User: The target is a DUF4214 domain-containing protein from Paenibacillus flagellatus, possibly just one domain of it, and the binder is a nanobody.

Target: MGMRIYETLQGLMRLEGEEFVAEAYRQLLDREADPVGMEHHLNLLCGGATKANIIIGLMLGAEAAVYYSQR

Starting nanobody: QVQLVESGGGLVQAGDSLTLSCAASGRTFRIKAMGWFRQHPGKEREFVASIILIFGITYYADSVKGRFTISRDDVKNMVYLQMNSLKPEDTAVYYCAAHRSVVGVSYPEAYNYWGQGTQVTVSS

The two are predicted to dock like this:
């Protein structure tokens, strides 16, 4: 987990487009992007969102999903 | 395929400090967050602290904020809980847990791997 965690973030930030979105899902959420989520985030990137914006949005959306699943 | 072993528990007096350690081994490459939970007698496990490994972001239960600090040693695959100003109500079995995602890090039900626990007893 040491230097590998830092290298994972660096590796993620070197990716572009679909590869970036796919790997963000795997690294942050431990799952594959669904087709709707992939298209949504690719559209955001095309519209000028930064990779950091995509990461923040993924985490916020996934956190909300976990919150509503708790009872 | 991930093993977690807690250590550092014991009997201390109110006001004392104690450091818990958690050693992670096995296939740890998918672990994205680590947490500490505790279980009081007759109660369910409750959240204490967590750390998102990739970002270093930490979270704490309100009851321990300012007294407890979670930290990590990425080289040794260790996570620590520094517990200061201990109170009798901190008496519990403390569990280390590992999570495969960066979200839901305060929910025990979300964690994939658990240690066997270490007893902390704080006498008045």
């Amino acid at each position: 987990m040491g230097m590998r965690i830092y290298e994972t973030l660096q590796g993620l930030m070197r990716l572009e487009g679909e590869e970036f979105v796919a790997e963000a899902y795997r690294q942050l959420l431990d799952r594959e992007a669904d087709p709707v989520g992939m298209e949504h985030h690719l559209n955001l990137l095309c519209g000028g969102a930064t990779k950091a914006n995509i990461i923040i949005g993924l985490m916020l959306g996934a956190e909300a999903a976990v919150y509503y699943s708790q009872r | 395929q991930v093993q977690l072993v807690e250590s550092g528990g014991g009997l201390v007096q109110a006001g004392d400090s104690l450091t818990l350690s958690c050693a992670a081994s096995g296939r740890t490459f998918r672990i994205k967050a680590m947490g500490w939970f505790r279980q009081h007698p007759g109660k369910e496990r409750e959240f204490v602290a967590s750390i998102i490994l990739i970002f270093g972001i930490t979270y704490y239960a309100d009851s321990v904020k300012g007294r407890f600090t979670i930290s990590r040693d990425d080289v040794k695959n260790m996570v620590y809980l520094q517990m200061n100003s201990l109170k009798p109500e901190d008496t519990a079995v403390y569990y280390c847990a590992a999570h495969r995602s960066v979200v839901g890090v305060s929910y025990p039900e979300a964690y994939n791997y658990w240690g066997q626990g270490t007893q902390v007893t704080v006498s008045s």

What is the site like?

Advisor: It is mostly helical, with hydrophobic target residues I5, L9, L28, L29, M59 and V66 alongside acidic D30 and E63. Numbering runs sequentially along each chain, not by an antibody scheme. All structures and binding effects here are computed, not measured.

User: What does the first trial, I54F in the nanobody's CDR2 loop, do?

Advisor: It scores far below the starting design. I54 rests against target I5 and L9, whereas the variant cannot be placed reliably. The larger ring may be hard to accommodate in this design.

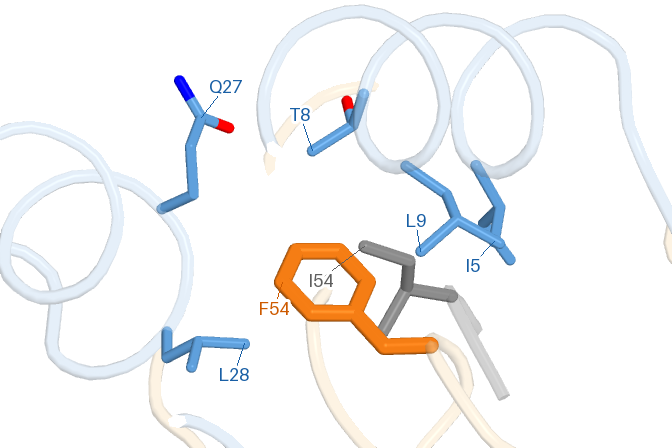
I54F is shown near target I5, L9 and L28, with the old side chain gray, the new one orange and target residues blue. Each close-up shows one of several predicted models, with close polar atoms joined by dashes; the text follows the consensus of the predictions, so the two can differ.

User: What about F29W in CDR1 with R100P in CDR3?

Advisor: The pair comes out far behind in the prediction. Binder F29 only grazes target R4, but R100 forms a salt bridge with target D30. No dependable pose emerges. Proline removes the charge and constrains the backbone, though either change could be responsible.

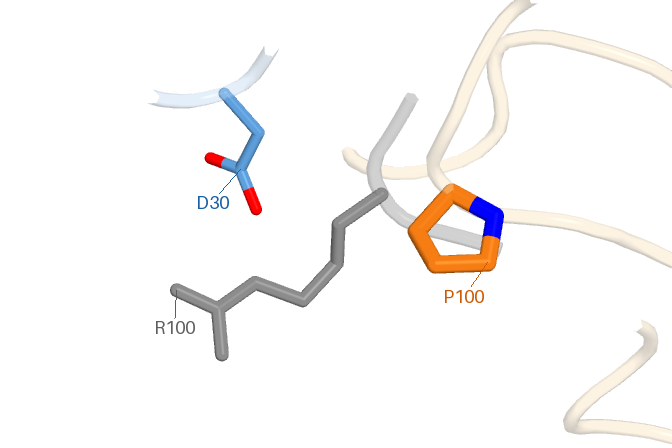
R100P is shown beside target D30.

User: And R100V with Y107V, both in CDR3?

Advisor: This variant is predicted to bind much more weakly. Valine can neither replace R100's salt bridge nor match Y107's reach across target V66 and Q70. Both losses may matter, but the new contacts are uncertain.

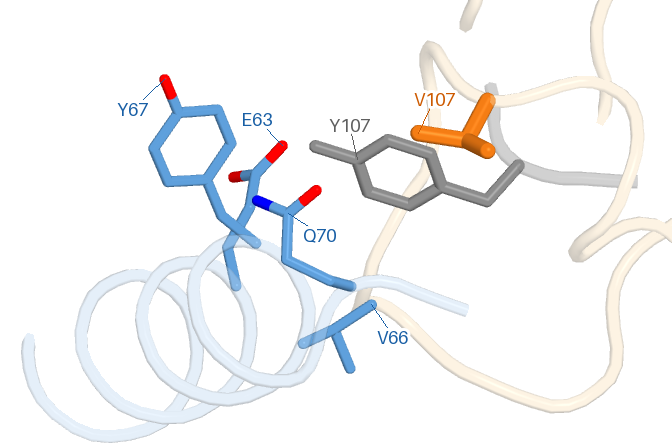
Y107V is shown with target V66 and Q70.

User: How do F29D, V103L and Y107R fare together?

Advisor: They score far below the start. In CDR3, V103 nestles among target L29, M59, A62 and E63. Leucine might crowd that space while arginine gives up Y107's aromatic packing, but there is no trustworthy pose to check.

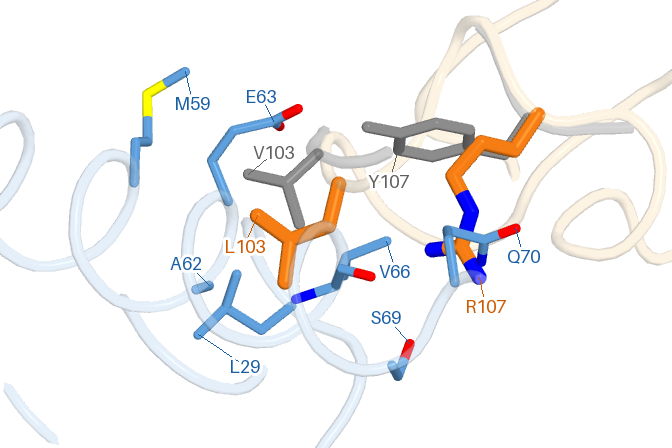
V103L and Y107R are laid onto the earlier pose near target L29, M59, V66 and Q70.

User: What happens with F55N, G104N and E109L?

Advisor: The set is predicted to be very harmful. In CDR2, F55 lies against target L28 and M59. In CDR3, G104's backbone hydrogen-bonds to target E63, and E109 brushes target Q70. The variant's placement is unresolved, with the loss of hydrophobic F55 one plausible cause.

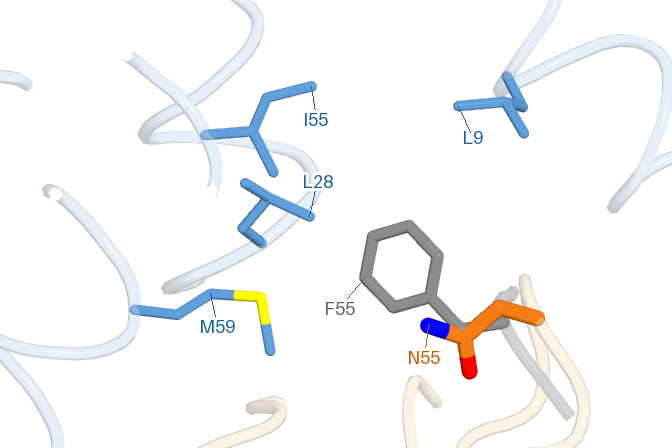
F55N is laid onto the earlier pose beside target L28 and M59.

User: What about K32R in CDR1?

Advisor: It comes out ahead in the prediction and becomes the best design so far. K32 simply leans on target Q27. Arginine keeps that contact, hydrogen-bonds to the backbone of target R26 and Q27, and forms a salt bridge with D30. Both residues are positive, so the gain probably reflects arginine's broader array of hydrogen-bond donors.

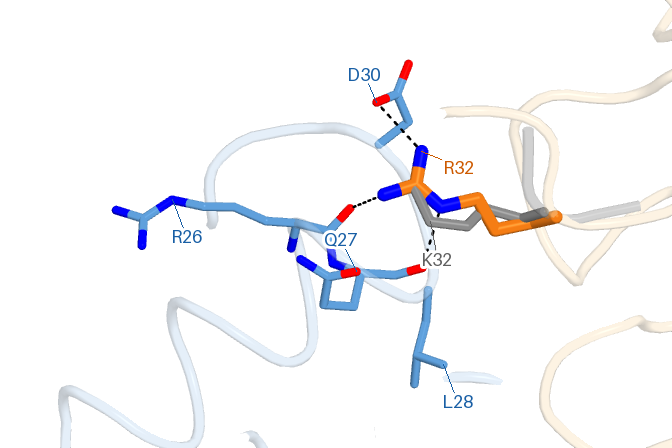
K32R is shown with target R26, Q27 and D30.

User: From there, what do R32K and H99G do?

Advisor: They score far below the best design so far. Reverting removes the arginine behind those new bonds, and no reliable pose remains. H99 in CDR3 has no stable target contact, though glycine there might loosen the loop.

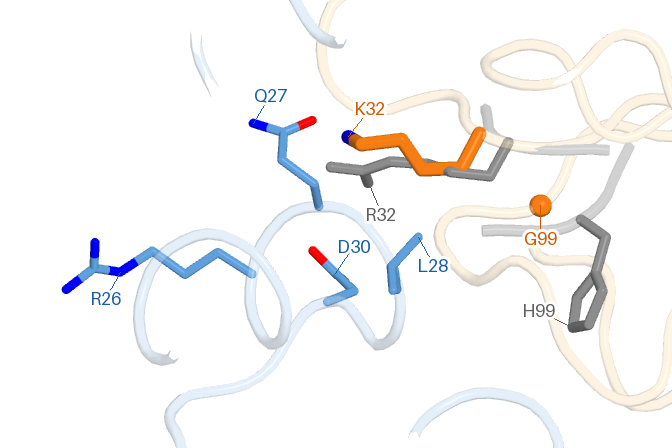
R32K and H99G are shown with target R26, Q27 and D30.

User: And I54F with R32 in place?

Advisor: Predicted binding is again much weaker. Isoleucine's fit against target I5 and L9 gives way to an uncertain placement, so R32 alone does not appear to accommodate the ring.

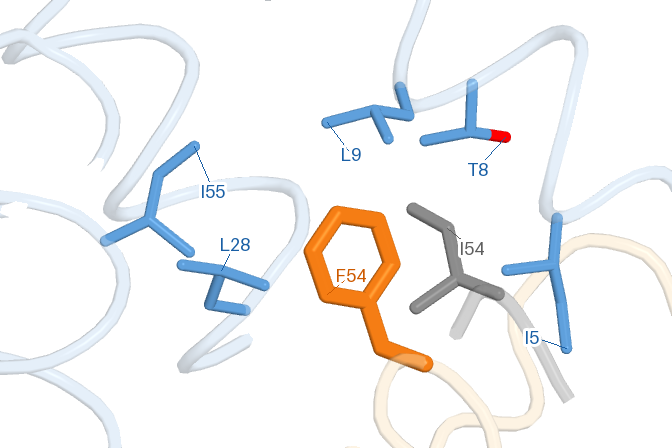
I54F is shown among target I5, L9 and I55.

User: How about R30Q in CDR1 with F55L?

Advisor: This trial falls far behind in the prediction. Glutamine lacks the charge for binder R30's salt bridge to target D30, and leucine offers less surface than F55 to target L28 and M59. Either could explain why no convincing complex emerges.

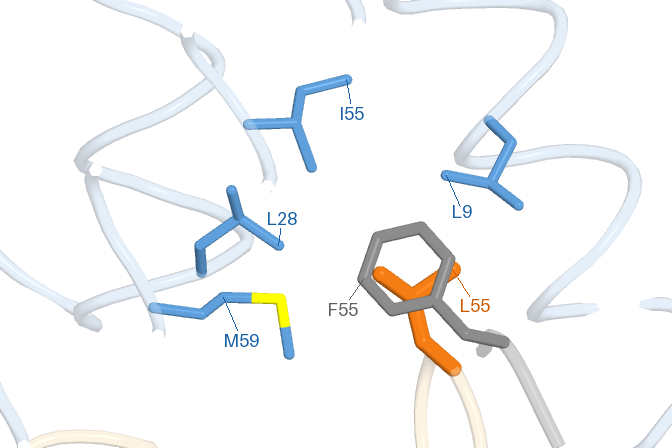
F55L is shown near target L28 and M59.

User: What do F29S, I54F and S106R do together?

Advisor: They are predicted to bind more tightly as a set, and all join R32 in the best design so far. F54 keeps isoleucine's contacts with target I5 and L9 and also reaches T8, Q27 and L28. In CDR3, R106 forms a salt bridge with target E63, where serine had no lasting contact. S29 grazes target M1, whereas F29 had no steady partner in the preceding design, and R32 loses its packing against target Q27.

Since I54F alone scores poorly, one or both companions probably make the ring acceptable, but no single change can take the credit.

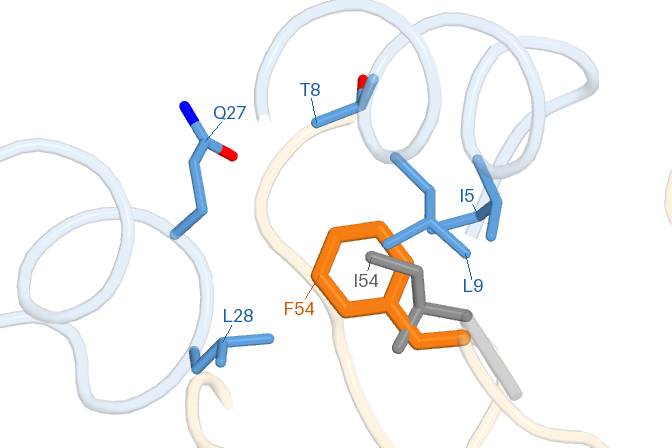
I54F is shown with target I5, T8, L9, Q27 and L28.

User: On that design, what does V103H do?

Advisor: It is predicted to be very harmful. Histidine is larger and more polar than valine, and probably suits the space by target L29, M59 and A62 poorly. Its own contacts cannot be assigned with confidence.

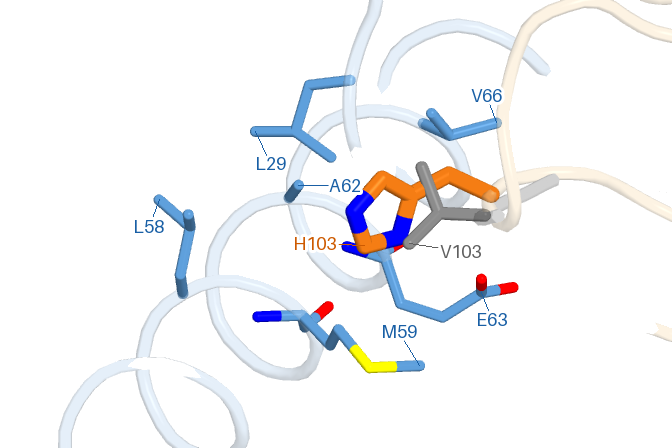
V103H is laid onto the earlier pose among target L29, M59, A62 and E63.

User: And Y107G?

Advisor: It scores below the best design so far. Tyrosine covers target V66 and Q70, while glycine makes no persistent contact. Binder R30 gains a hydrogen bond to target Q27, apparently too little to compensate.

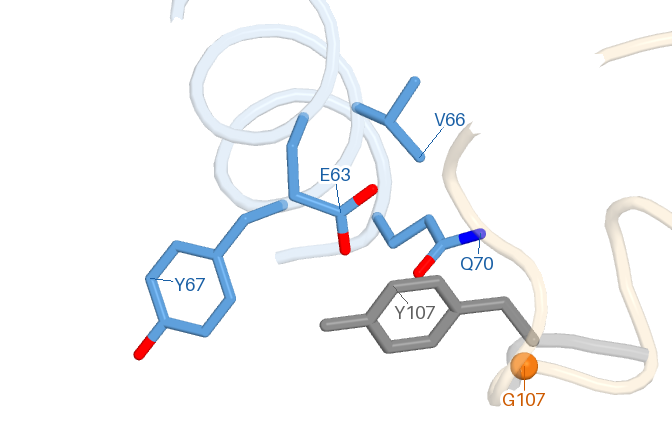
Y107G is shown beside target V66 and Q70.

User: What about V102Y in CDR3?

Advisor: The prediction puts it far behind. V102 forms a backbone-to-backbone hydrogen bond with target L28 and tucks against L28 and M59. The variant has no clear pose, perhaps because tyrosine's bulk pushes the backbones apart.

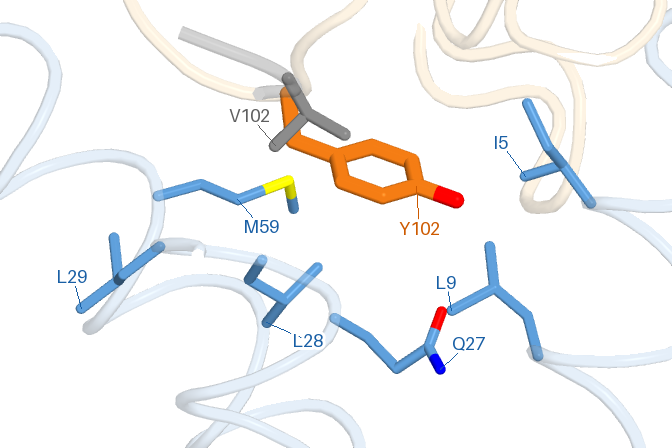
V102Y is shown near target L28, L29 and M59.

User: How do L53F, S101N and Y107D fare?

Advisor: Much weaker binding is predicted. In CDR2, L53 touches target M1 and I5. In CDR3, S101 hydrogen-bonds to the target's L28 backbone and rests on L29. Enlarging both while replacing Y107's ring with a charge leaves the placement doubtful, and the effects cannot be separated.

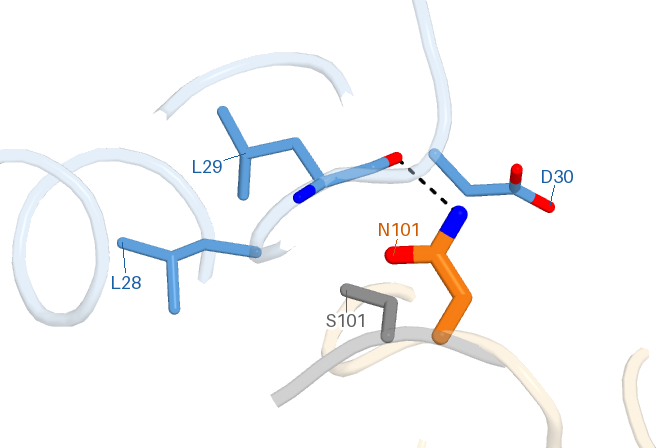
S101N is shown with target L28, L29 and D30.

User: And R100K with S101V?

Advisor: They score far below the best design so far. Lysine keeps the charge that pairs with target D30 but alters its geometry, and valine lacks serine's hydroxyl for bonding to the target's L28 backbone. Without a reliable pose, either remains a possible cause.

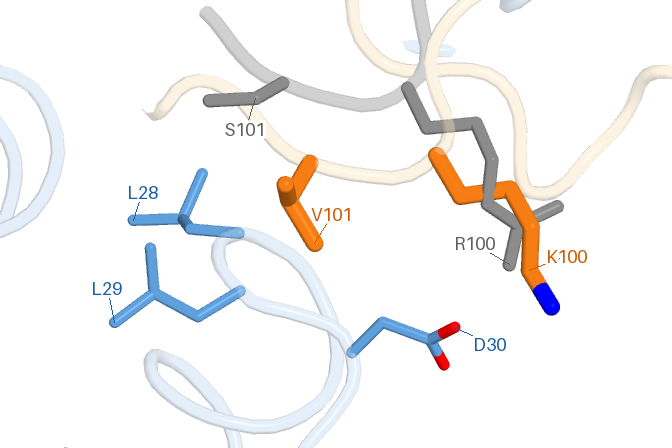
S101V and R100K are shown near target L28, L29 and D30.

User: What about G56D in CDR2 with E109F?

Advisor: The pair is predicted to be helpful, and both changes are carried forward. E109 only skims target Q70, whereas F109 lies against V66 and Q70. Position 56 has no steady target contact before or after. The added aromatic packing is the likelier explanation, although this trial does not isolate it.

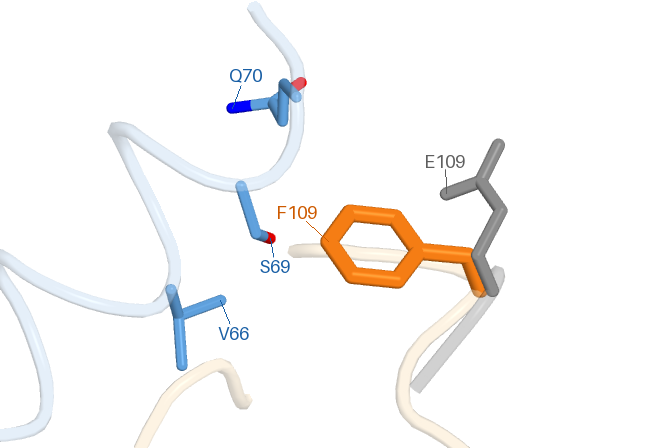
E109F is shown with target V66, S69 and Q70.

User: What does V103I do?

Advisor: It comes out far behind in the prediction. Isoleucine retains target L29 and A62 and gains V66, but loses M59 and E63. Binder L53 also loses contact with target M1. Even one extra carbon seems enough to shift the fit.

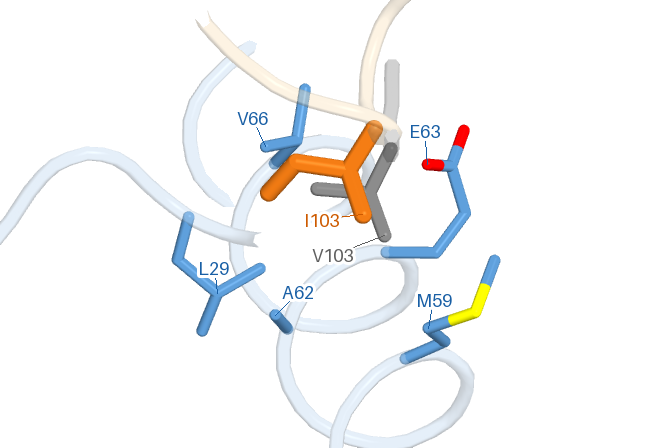
V103I is shown among target L29, M59, A62, E63 and V66.

User: And G104M?

Advisor: It is predicted to bind much more weakly. The backbone hydrogen bond to target E63 survives, methionine reaches target V66, and binder F55 gains target I55, while V103 loses contact with target E63. These contacts do not readily explain so large a drop. The loop may need glycine's conformational freedom.

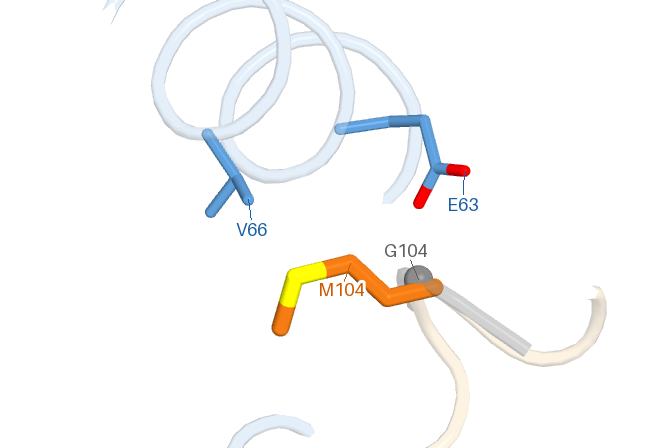
G104M is shown beside target E63 and V66.

User: Which design is best overall?

Advisor: The one carrying F29S, K32R, I54F, G56D, S106R and E109F. It scores far above the start, and its interface is predicted with confidence.

Final nanobody: QVQLVESGGGLVQAGDSLTLSCAASGRTSRIRAMGWFRQHPGKEREFVASIILFFDITYYADSVKGRFTISRDDVKNMVYLQMNSLKPEDTAVYYCAAHRSVVGVRYPFAYNYWGQGTQVTVSS

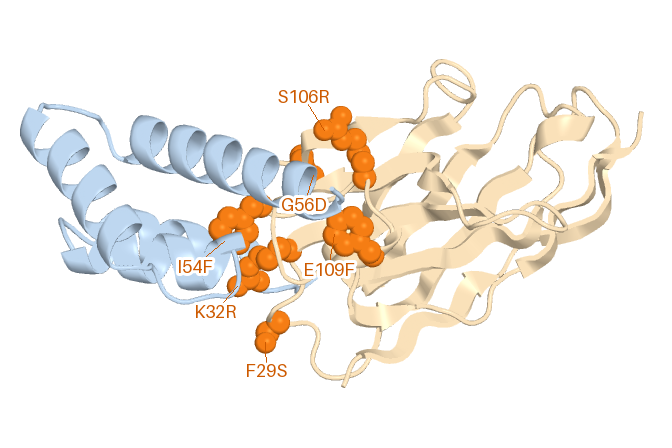
The final complex shows the target in pale blue and the binder in pale orange, with side chains that differ from the start as orange spheres.

User: What does this target want from a binder?

Advisor: The predictions favor a hydrophobic center with positive charges around it. Binder L53, F54 and F55 cover the patch formed by target I5, L9, L28 and M59, though F54 is favored only in the company of S29 and R106. Arginines at binder positions 30 and 100 pair with target D30, R106 pairs with target E63, and R32 hydrogen-bonds to target Q27 in the final complex. Aromatic side chains at 107 and 109 cover target V66 and Q70.

The predictions also favor keeping binder S101, V102, V103 and G104, small residues that fit closely and hydrogen-bond to target L28 and E63. They argue against enlarging that stretch, removing the ring at 107 and, on the less direct evidence of combined changes, replacing F55 or the arginines around target D30.